Antibody recognition of a bacterial PIN domain-containing protein

The site on this bacterial PIN domain-containing protein posed a problem of mixed chemistry. Its strands, loops and helical surface placed aliphatic side chains beside charged groups and exposed backbone, so a binder had to cover nonpolar patches while finding partners for the polar atoms it removed from water. All structures and binding outcomes described here were computed, not measured.

Target sequence: MRVFLDANVIFAAAISPDGRCNALFELASAGYCALLTSPHALEETRRNITAKYPEALTRLERDLIPKLIIVGEAPVSRVNWAMEMGLPLKDAPILATAVENRADLLVTGDKKHFGSFYGQILEGVTVVDPAEAIALLLNQEKL

Starting antibody Fv: VH: QVQLVQSGAEVKKPGASVKVSCKAFGYTFTTHYIHWVRQAPGQGLEWVGWINPNKGSTNYAQKFQGRVTMTRDTSISTAYMELSRLRSDDTAVYYCARHDMLKKNFDIWGQGTMVTVSS VL: DIQMTQSPSSVSASVGDRVTIACRASESIRTKLNWYQQRPGKAPQLLIYAASNLQSGVPSRFSGSGSGTDFTLTINSLQPEDFATYYCQQSYRYPFTFGGGTKLEIK

The predicted pose of the binder on its target:
């Protein structure tokens, strides 16, 4: 199970160790999934933590990043496809990279730009919020 | 054991509406999407849409947009599909199916509900 | 929409035979392909998901293979209970679409 994380999910995990987004990293450590992200998403996370919550930077670098698989960015043609789906240039690379790297899930908390995509399957990738991702991964084990 | 149990057969006239129910047993109803799939007599399978029982959100095939409404009642673990402005080519067996979103399959199906539309 | 084409539309075979059913997608669906069995008068039942994974409780004589656009379902040592119609279905994007079905008849 390959789970691609948007920057806002990694950010939330770093600033709230007892939160829902951090639980995804614990599930990965327990073997339920592999966590993927892009260099773009990771740099956005570093930038935002440095600006807003610098005290979480050590946790990001030491505890979270080692649990992530950093995958290659999508080609321009895939990014253009994502923009044609209705995403702005800022967000399109996230979807494009998840699709290009054959993720099973794209997890994002950005309801503003991704909200209409929740529950959709885009080129084999299912878009979900963090709560739904947790529920899906736990229910997989029960079966 | 996990199962989906649907309401009984319906006979309707053109222009009427039909509402089919799908009751879940043996699992937590809100953990899986419910999809609706139909099969006209002697024909293959056609996807109608899904409902997320937890959020109530829906997604309909374009062919049914504007005529189908999917709802649920989580207190009785039941999903519903209502199809309006019925035509004779809506005559089919309507199935509900549980969707395993991780494996992207329909692992549990209801027994089907025959809807016959005739004048 | 992704069109799914099955062949053959029907096949007659004897108990013990090996049967292969083909499914082709109009575009690449990677491995997002499921197989269902539908016995007469019954709901479909999942046999194989993600092209090659056997659903729990399904006999090992069933197997699936393929990726991209071309997929196969194989039944080794056909049994009398395997008389049914078989459907492939893509789960790559909505709307989900099914093949036209392959009716397996026992000689």
């Amino acid at each position: 199970m390959r789970v691609f994380l948007d920057a806002n999910v990694i950010f939330a995990a770093a600033i709230s160790p007892d939160g829902r987004c951090n639980a995804l990293f614990e599930l990965a450590s327990a073997g339920y999934c592999a966590l993927l992200t892009s260099p773009h998403a990771l740099e956005e996370t570093r930038r935002n933590i440095t600006a807003k919550y610098p005290e979480a930077l050590t946790r990001l670098e030491r505890d979270l990043i080692p649990k992530l698989i950093i995958v290659g960015e999508a080609p321009v043609s895939r990014v253009n496809w994502a923009m044609e789906m209705g995403l702005p240039l800022k967000d399109a690379p996230i979807l494009a990279t998840a699709v290009e790297n054959r993720a099973d899930l794209l997890v994002t908390g950005d309801k503003k730009h991704f909200g209409s995509f929740y529950g959709q399957i885009l080129e084999g990738v299912t878009v979900v919020d963090p709560a739904e991702a947790i529920a899906l991964l736990l229910n997989q084990e029960k079966l | 054991q996990v199962q989906l149990v649907q309401s009984g057969a319906e006979v309707k006239k053109p222009g009427a509406s039909v509402k089919v129910s799908c009751k879940a047993f043996g699992y937590t109803f809100t953990t899986h999407y419910i999809h609706w799939v139909r099969q006209a007599p002697g024909q293959g399978l056609e996807w109608v849409g899904w409902i997320n029982p937890n959020k109530g959100s829906t997604n309909y095939a374009q062919k049914f947009q504007g005529r189908v409404t999917m709802t649920r009642d989580t207190s009785i673990s039941t999903a519903y599909m209502e199809l309006s402005r019925l035509r004779s080519d809506d005559t089919a067996v309507y199935y509900c199916a549980r969707h395993d979103m991780l494996k992207k399959n329909f692992d549990i199906w209801g027994q089907g509900t025959m809807v016959t539309v005739s004048s | 929409d992704i069109q799914m084409t099955q062949s053959p539309s029907s096949v007659s075979a004897s108990v013990g035979d090996r049967v292969t059913i083909a499914c082709r997608a109009s575009e690449s669906i990677r491995t997002k392909l499921n197989w269902y069995q539908q016995r007469p008068g019954k709901a479909p039942q999942l046999l194989i998901y993600a092209a090659s994974n056997l659903q729990s409780g399904v006999p090992s004589r069933f197997s699936g293979s393929g990726s991209g656009t071309d997929f196969t379902l194989t039944i080794n040592s056909l049994q009398p209970e395997d008389f049914a119609t078989y459907y492939c279905q893509q789960s790559y994007r909505y709307p989900f679409t099914f093949g036209g079905g392959t009716k397996l008849e026992i000689k």

Residues are numbered sequentially along each chain, not by an antibody scheme. Antibody residues are marked VH or VL, and unmarked residues belong to the target. Each mutant was made from, and compared with, the parent sequence, meaning the best design at that point.

The first edit, VL Y92E, replaced a CDR-L3 tyrosine that lay against E123 and G124 and hydrogen bonded to both. The mutant ranked worse. It could not be placed reliably on the target, but losing the ring and bringing a carboxylate close to E123 were both plausible costs.

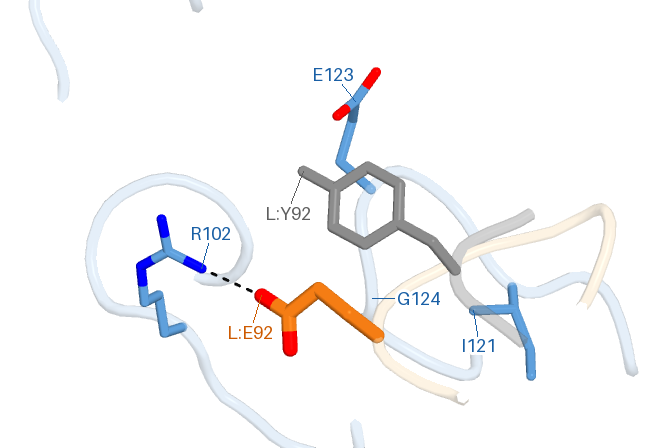
VL Y92E near R102, I121, E123 and G124, with the old side chain in gray, the new one in orange and target residues in blue. These views use one predicted model apiece and draw its polar contacts as dashes; the text follows the consensus of the predictions, so the two can differ.

VL F96L changed a CDR-L3 phenylalanine that rested on the strand residue I121. This mutant was a far better predicted binder and became the parent sequence. Leucine only grazed I121, but VH M101 gained a backbone hydrogen bond to T126 and VL K32 met G124, while VH Y33 lost its packing against E132. The smaller side chain may have let the neighbouring loops settle closer to the target.

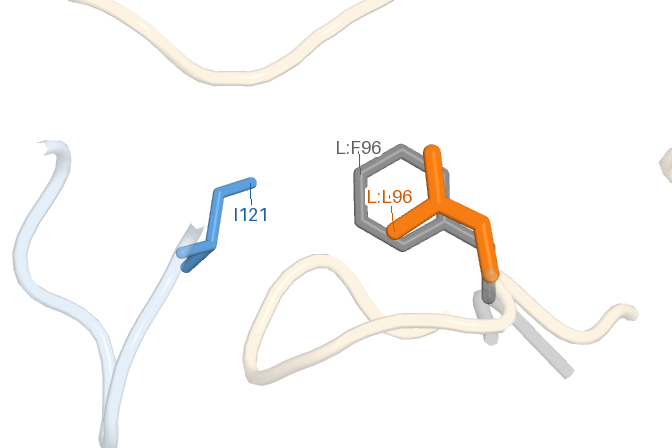
VL F96L beside target residue I121.

In CDR-H3, VH L102S altered a leucine nestled among M1, L105, L136 and Q140. The modelled interface deteriorated sharply, and no dependable binding geometry emerged. A small, polar serine was probably unable to cover this largely hydrophobic patch.

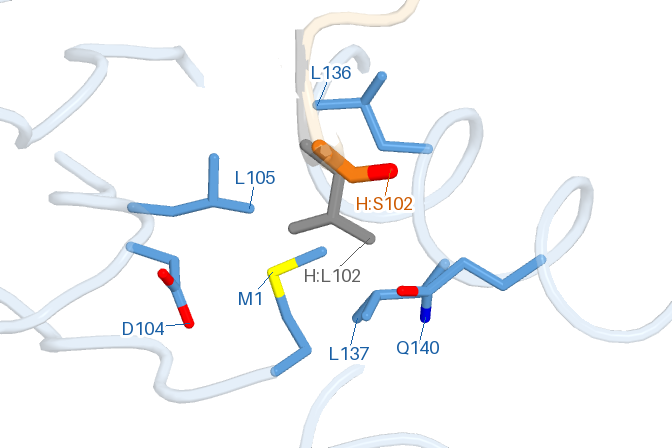
VH L102S with M1, L105, L136, L137 and Q140 of the target.

VH M101Q replaced the adjacent methionine, which contacted T126 and L136 and bonded to T126 through its backbone. The mutant ranked better, and the edit was carried forward. Glutamine preserved those contacts and added a hydrogen bond to the backbone of G119. Its amide apparently satisfied a polar group on the target while offering much the same reach as methionine.

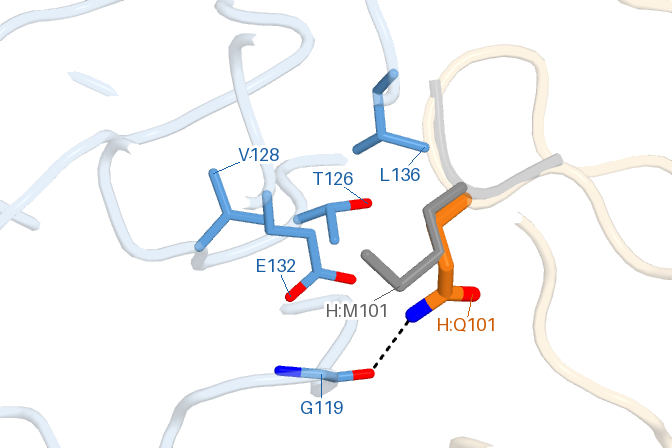
VH M101Q among target residues G119, T126, E132 and L136.

VL R30M removed a CDR-L1 arginine that leaned on R102, with the two positive charges close together. The result was a much poorer predicted binder, for which no pose could be trusted. Relieving the repulsion was evidently not sufficient, and the contacts did not explain the loss.

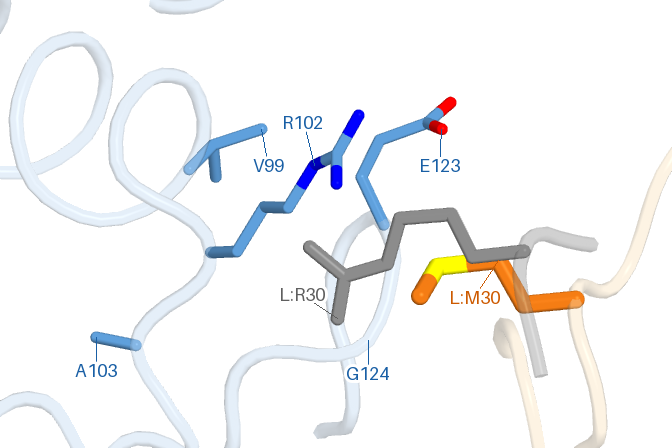
VL R30M near V99, R102 and E123 of the target.

VH Y33T/D100S changed a CDR-H1 tyrosine that covered G119 and hydrogen bonded to E132, together with a CDR-H3 aspartate that just brushed L136. The double mutant ranked far worse. Neither new residue held a lasting contact with the target, and VH Q101 lost its bond to G119, although VH N52 and VH K55 picked up E132. Loss of the ring was a likely cause, but the two edits were not separated.

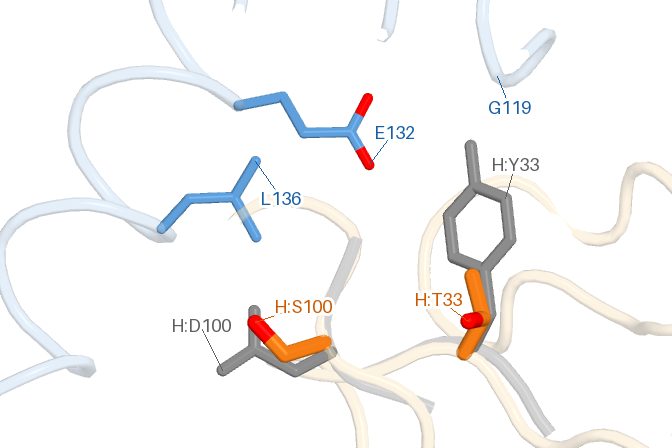
VH Y33T/D100S with target residues G119, E132 and L136.

VH Y33L exchanged the same tyrosine, the partner of G119 and E132, for an aliphatic residue. The modelled interface deteriorated greatly. The antibody adopted a different pose, with the leucine against Q140 and E141. Hydrophobicity alone seemed no substitute for a flat ring over glycine and a hydroxyl within reach of a carboxylate.

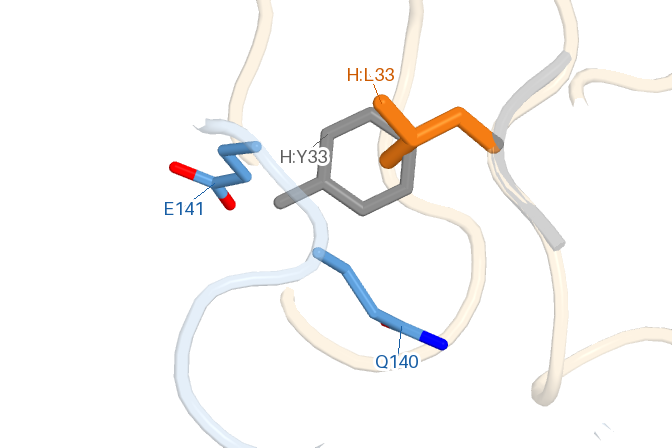
VH Y33L near Q140 and E141, with the old binder laid onto the new pose.

VL S91M lengthened a CDR-L3 serine that made only glancing contact with I121. This mutant ranked far worse and gave no reliable pose. There may have been too little room for methionine, a reading consistent with the earlier benefit of a smaller residue at VL position 96, also beside I121.

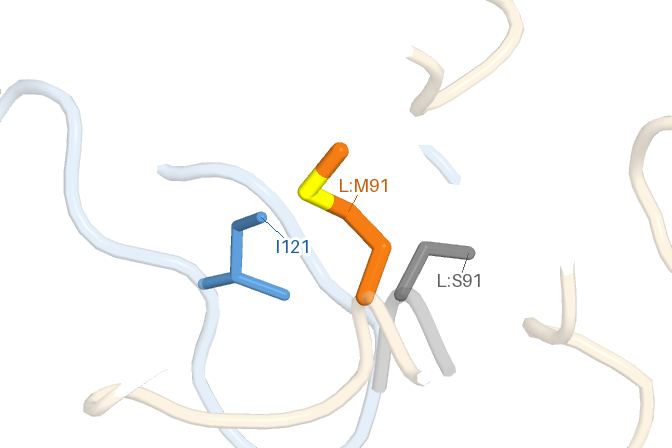
VL S91M next to I121 of the target.

VL R30W/Y94E replaced both the arginine facing R102 and a CDR-L3 tyrosine lying on Q120 and I121. The modelled interface improved, and both edits entered the parent sequence. Tryptophan lay against R102 without a like charge, while glutamate kept the Q120 contact and formed hydrogen bonds with the I121 backbone, including a main-chain pairing. VH W50 and VH N59 also reached Q120 and VH H32 bonded to N139, though VL Y92 lost its bond to the E123 side chain. An indole beside a cation and better backbone pairing could each have helped, so neither edit could be credited alone.

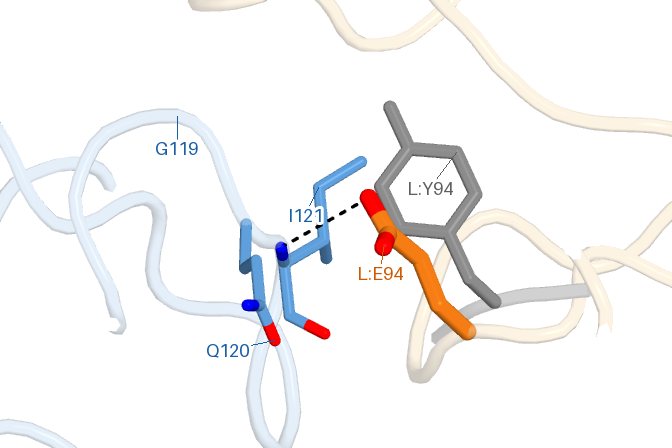
VL Y94E alongside target residues G119, Q120 and I121.

VH N59H/VL K32L altered a CDR-H2 asparagine touching Q120 and a CDR-L1 lysine that formed a salt bridge with D104 and contacted G124. The mutant was a far poorer predicted binder. Its pose shifted, neither new residue engaged the target steadily, and contacts of VH L102 with L137, VH K104 with T126 and VL R93 with E123 were lost or reduced. The salt bridge may have helped to orient the antibody, although the histidine could also have contributed to the shift.

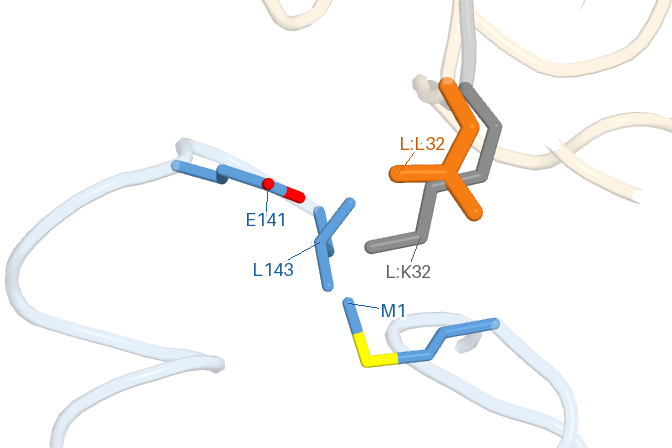
VL K32L with M1, E141 and L143, the old binder superimposed on the new pose.

VL S91N/L96H changed two residues at the fringe of I121, neither in more than light contact. It ranked much worse than the parent sequence. No convincing complex was modelled, perhaps because larger polar groups were hard to accommodate beside an isoleucine side chain, which offers no hydrogen bonds.

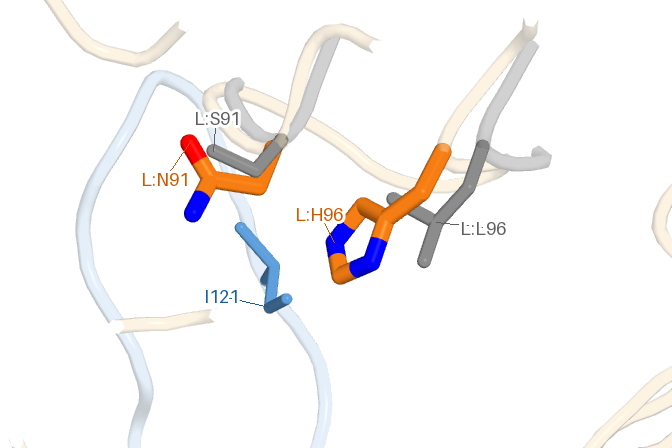
VL S91N/L96H around I121, with the mutant laid onto the pose of the parent sequence.

In VL W30E/S91F, the edits fell on the tryptophan against R102 and the serine near I121. The modelled interface deteriorated severely. Glutamate made a salt bridge with R102 and phenylalanine pressed on I121, yet VH Q101 lost its bonds to G119 and T126, and VH H32 its bond to N139. Attractive local contacts appeared to have come at the expense of the fit of VH.

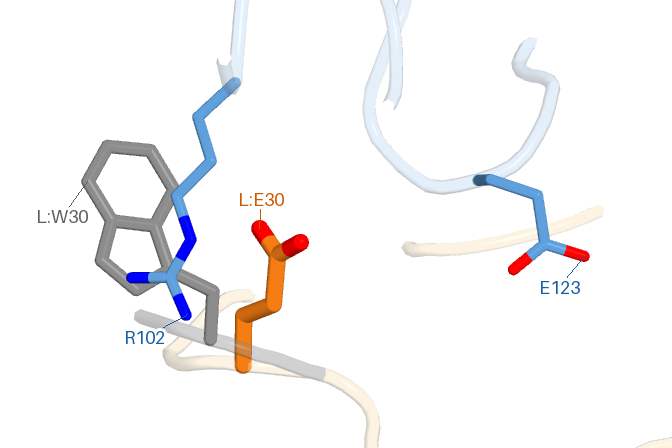
VL W30E with target residues R102 and E123.

VH Y33R/N59S replaced the tyrosine that lay on G119 and E132 and bonded to the latter, along with the asparagine beside Q120. A far poorer predicted binder resulted, with no well-defined pose. Arginine could in principle have paired with E132, but any such attraction apparently failed to offset what the two edits removed.

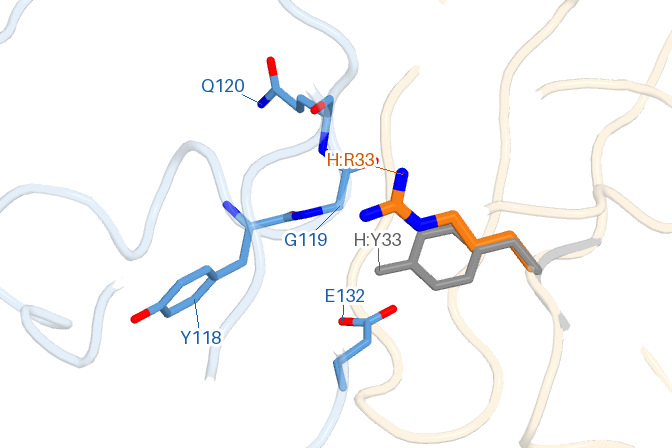
VH Y33R near Y118, G119, Q120 and E132, with the mutant placed in the pose of the parent sequence.

VL W30Q/S91M again varied the tryptophan on R102 and the serine bordering I121. The mutant ranked far worse. Both new residues contacted those same partners and VL Y92 regained its bond to E123, but the hydrogen bonds of VH Q101 and VH H32 disappeared as they had with VL W30E/S91F. Since VL S91M had been damaging on its own, bulk at that position was the likelier cause.

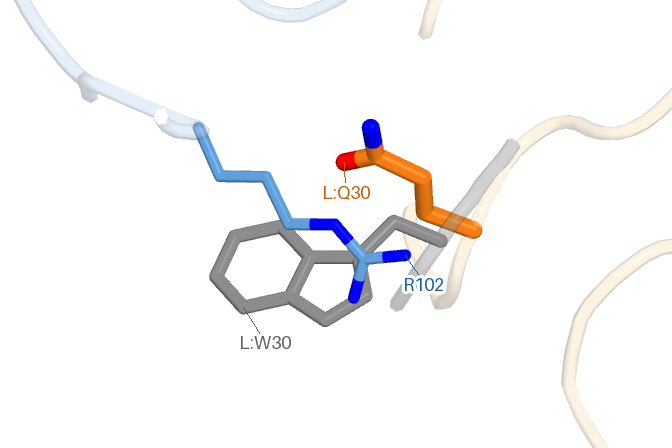
VL W30Q beside R102 of the target.

VL R93W replaced a CDR-L3 arginine that lay along E123 and formed a salt bridge with it. This was a poorer predicted binder. Tryptophan still touched E123 and extended to W81 and M85, VL Y92 bonded to the E123 side chain, and VL E27 no longer sat close to that like charge. These gains seemingly did not repay the lost ion pair.

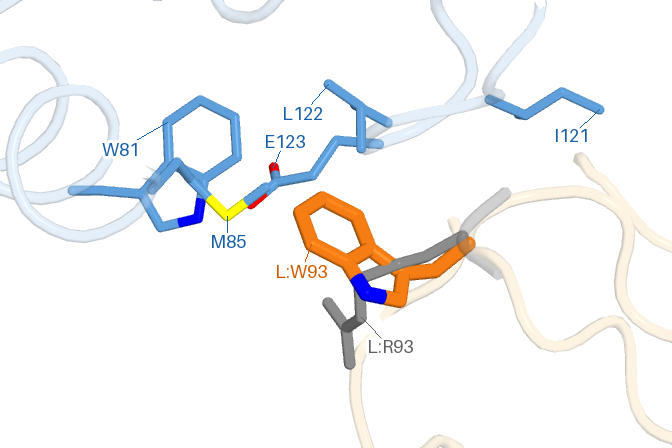
VL R93W among target residues W81, M85 and E123.

VH Y33H/VL Y92F changed two tyrosines, the first engaging G119 and E132, the second holding E123 and G124 through packing and main-chain bonds. The modelled interface deteriorated. Phenylalanine retained the contacts at its position, whereas histidine kept G119 but gave up E132 to VH N52 and VH K55. VH T31 reached N139, but VH H32, VH N59 and VH Q101 lost their links to N139, Q120 and G119, respectively. The pattern pointed to the VH edit without isolating it.

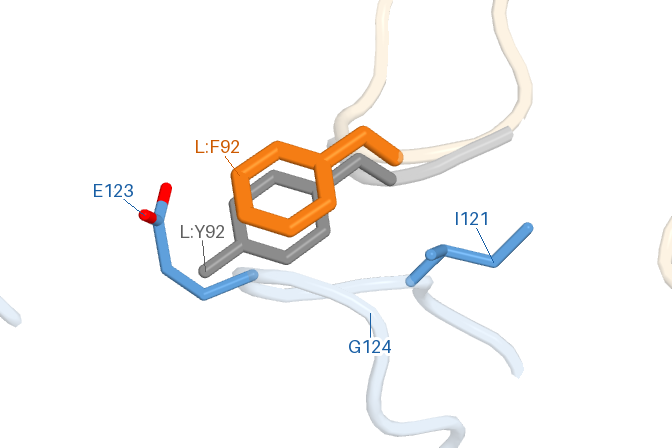
VL Y92F with I121, E123 and G124 of the target.

The best design overall combined VH M101Q with VL R30W/Y94E/F96L. It was a far better predicted binder than the starting Fv, and its interface was modelled with confidence.

Final sequence: VH: QVQLVQSGAEVKKPGASVKVSCKAFGYTFTTHYIHWVRQAPGQGLEWVGWINPNKGSTNYAQKFQGRVTMTRDTSISTAYMELSRLRSDDTAVYYCARHDQLKKNFDIWGQGTMVTVSS VL: DIQMTQSPSSVSASVGDRVTIACRASESIWTKLNWYQQRPGKAPQLLIYAASNLQSGVPSRFSGSGSGTDFTLTINSLQPEDFATYYCQQSYREPLTFGGGTKLEIK

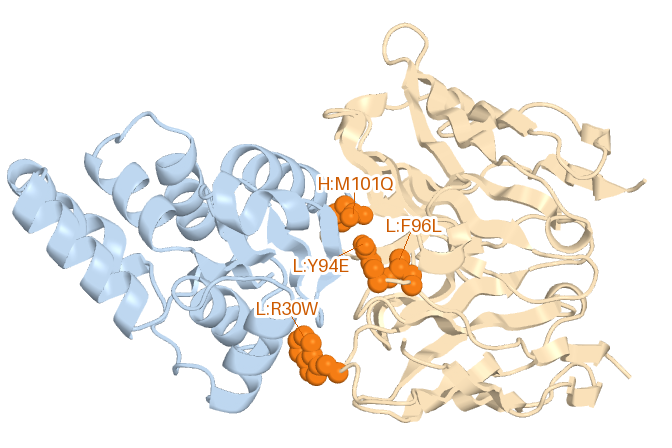
The whole final complex, with the target in pale blue, the binder in pale orange and side chains that differ from the start as orange spheres.

The predictions favored a binder that followed the target backbone from G119 to T126 with hydrogen bonds, supplied by VH Q101, VH K104, VL Y92 and VL E94. They also favored a hydrophobic leucine at VH 102 for the patch around L105 and L136, and tyrosine at VH 33 to span G119 and E132. Cations at VL 32 and VL 93 suited D104 and E123. An aromatic ring was preferred to an acid at VL 92, while tryptophan at VL 30, facing R102, was supported only in combination with glutamate at VL 94.

Near I121, the predictions favored modest size, with serine at VL 91 and leucine at VL 96. The changes to avoid were added bulk there, a small polar residue on the hydrophobic patch, and removal of the VH 33 tyrosine or the VL salt bridges. New local contacts did not improve predicted binding in the mutants that also lost the hydrogen bond from VH Q101 to G119.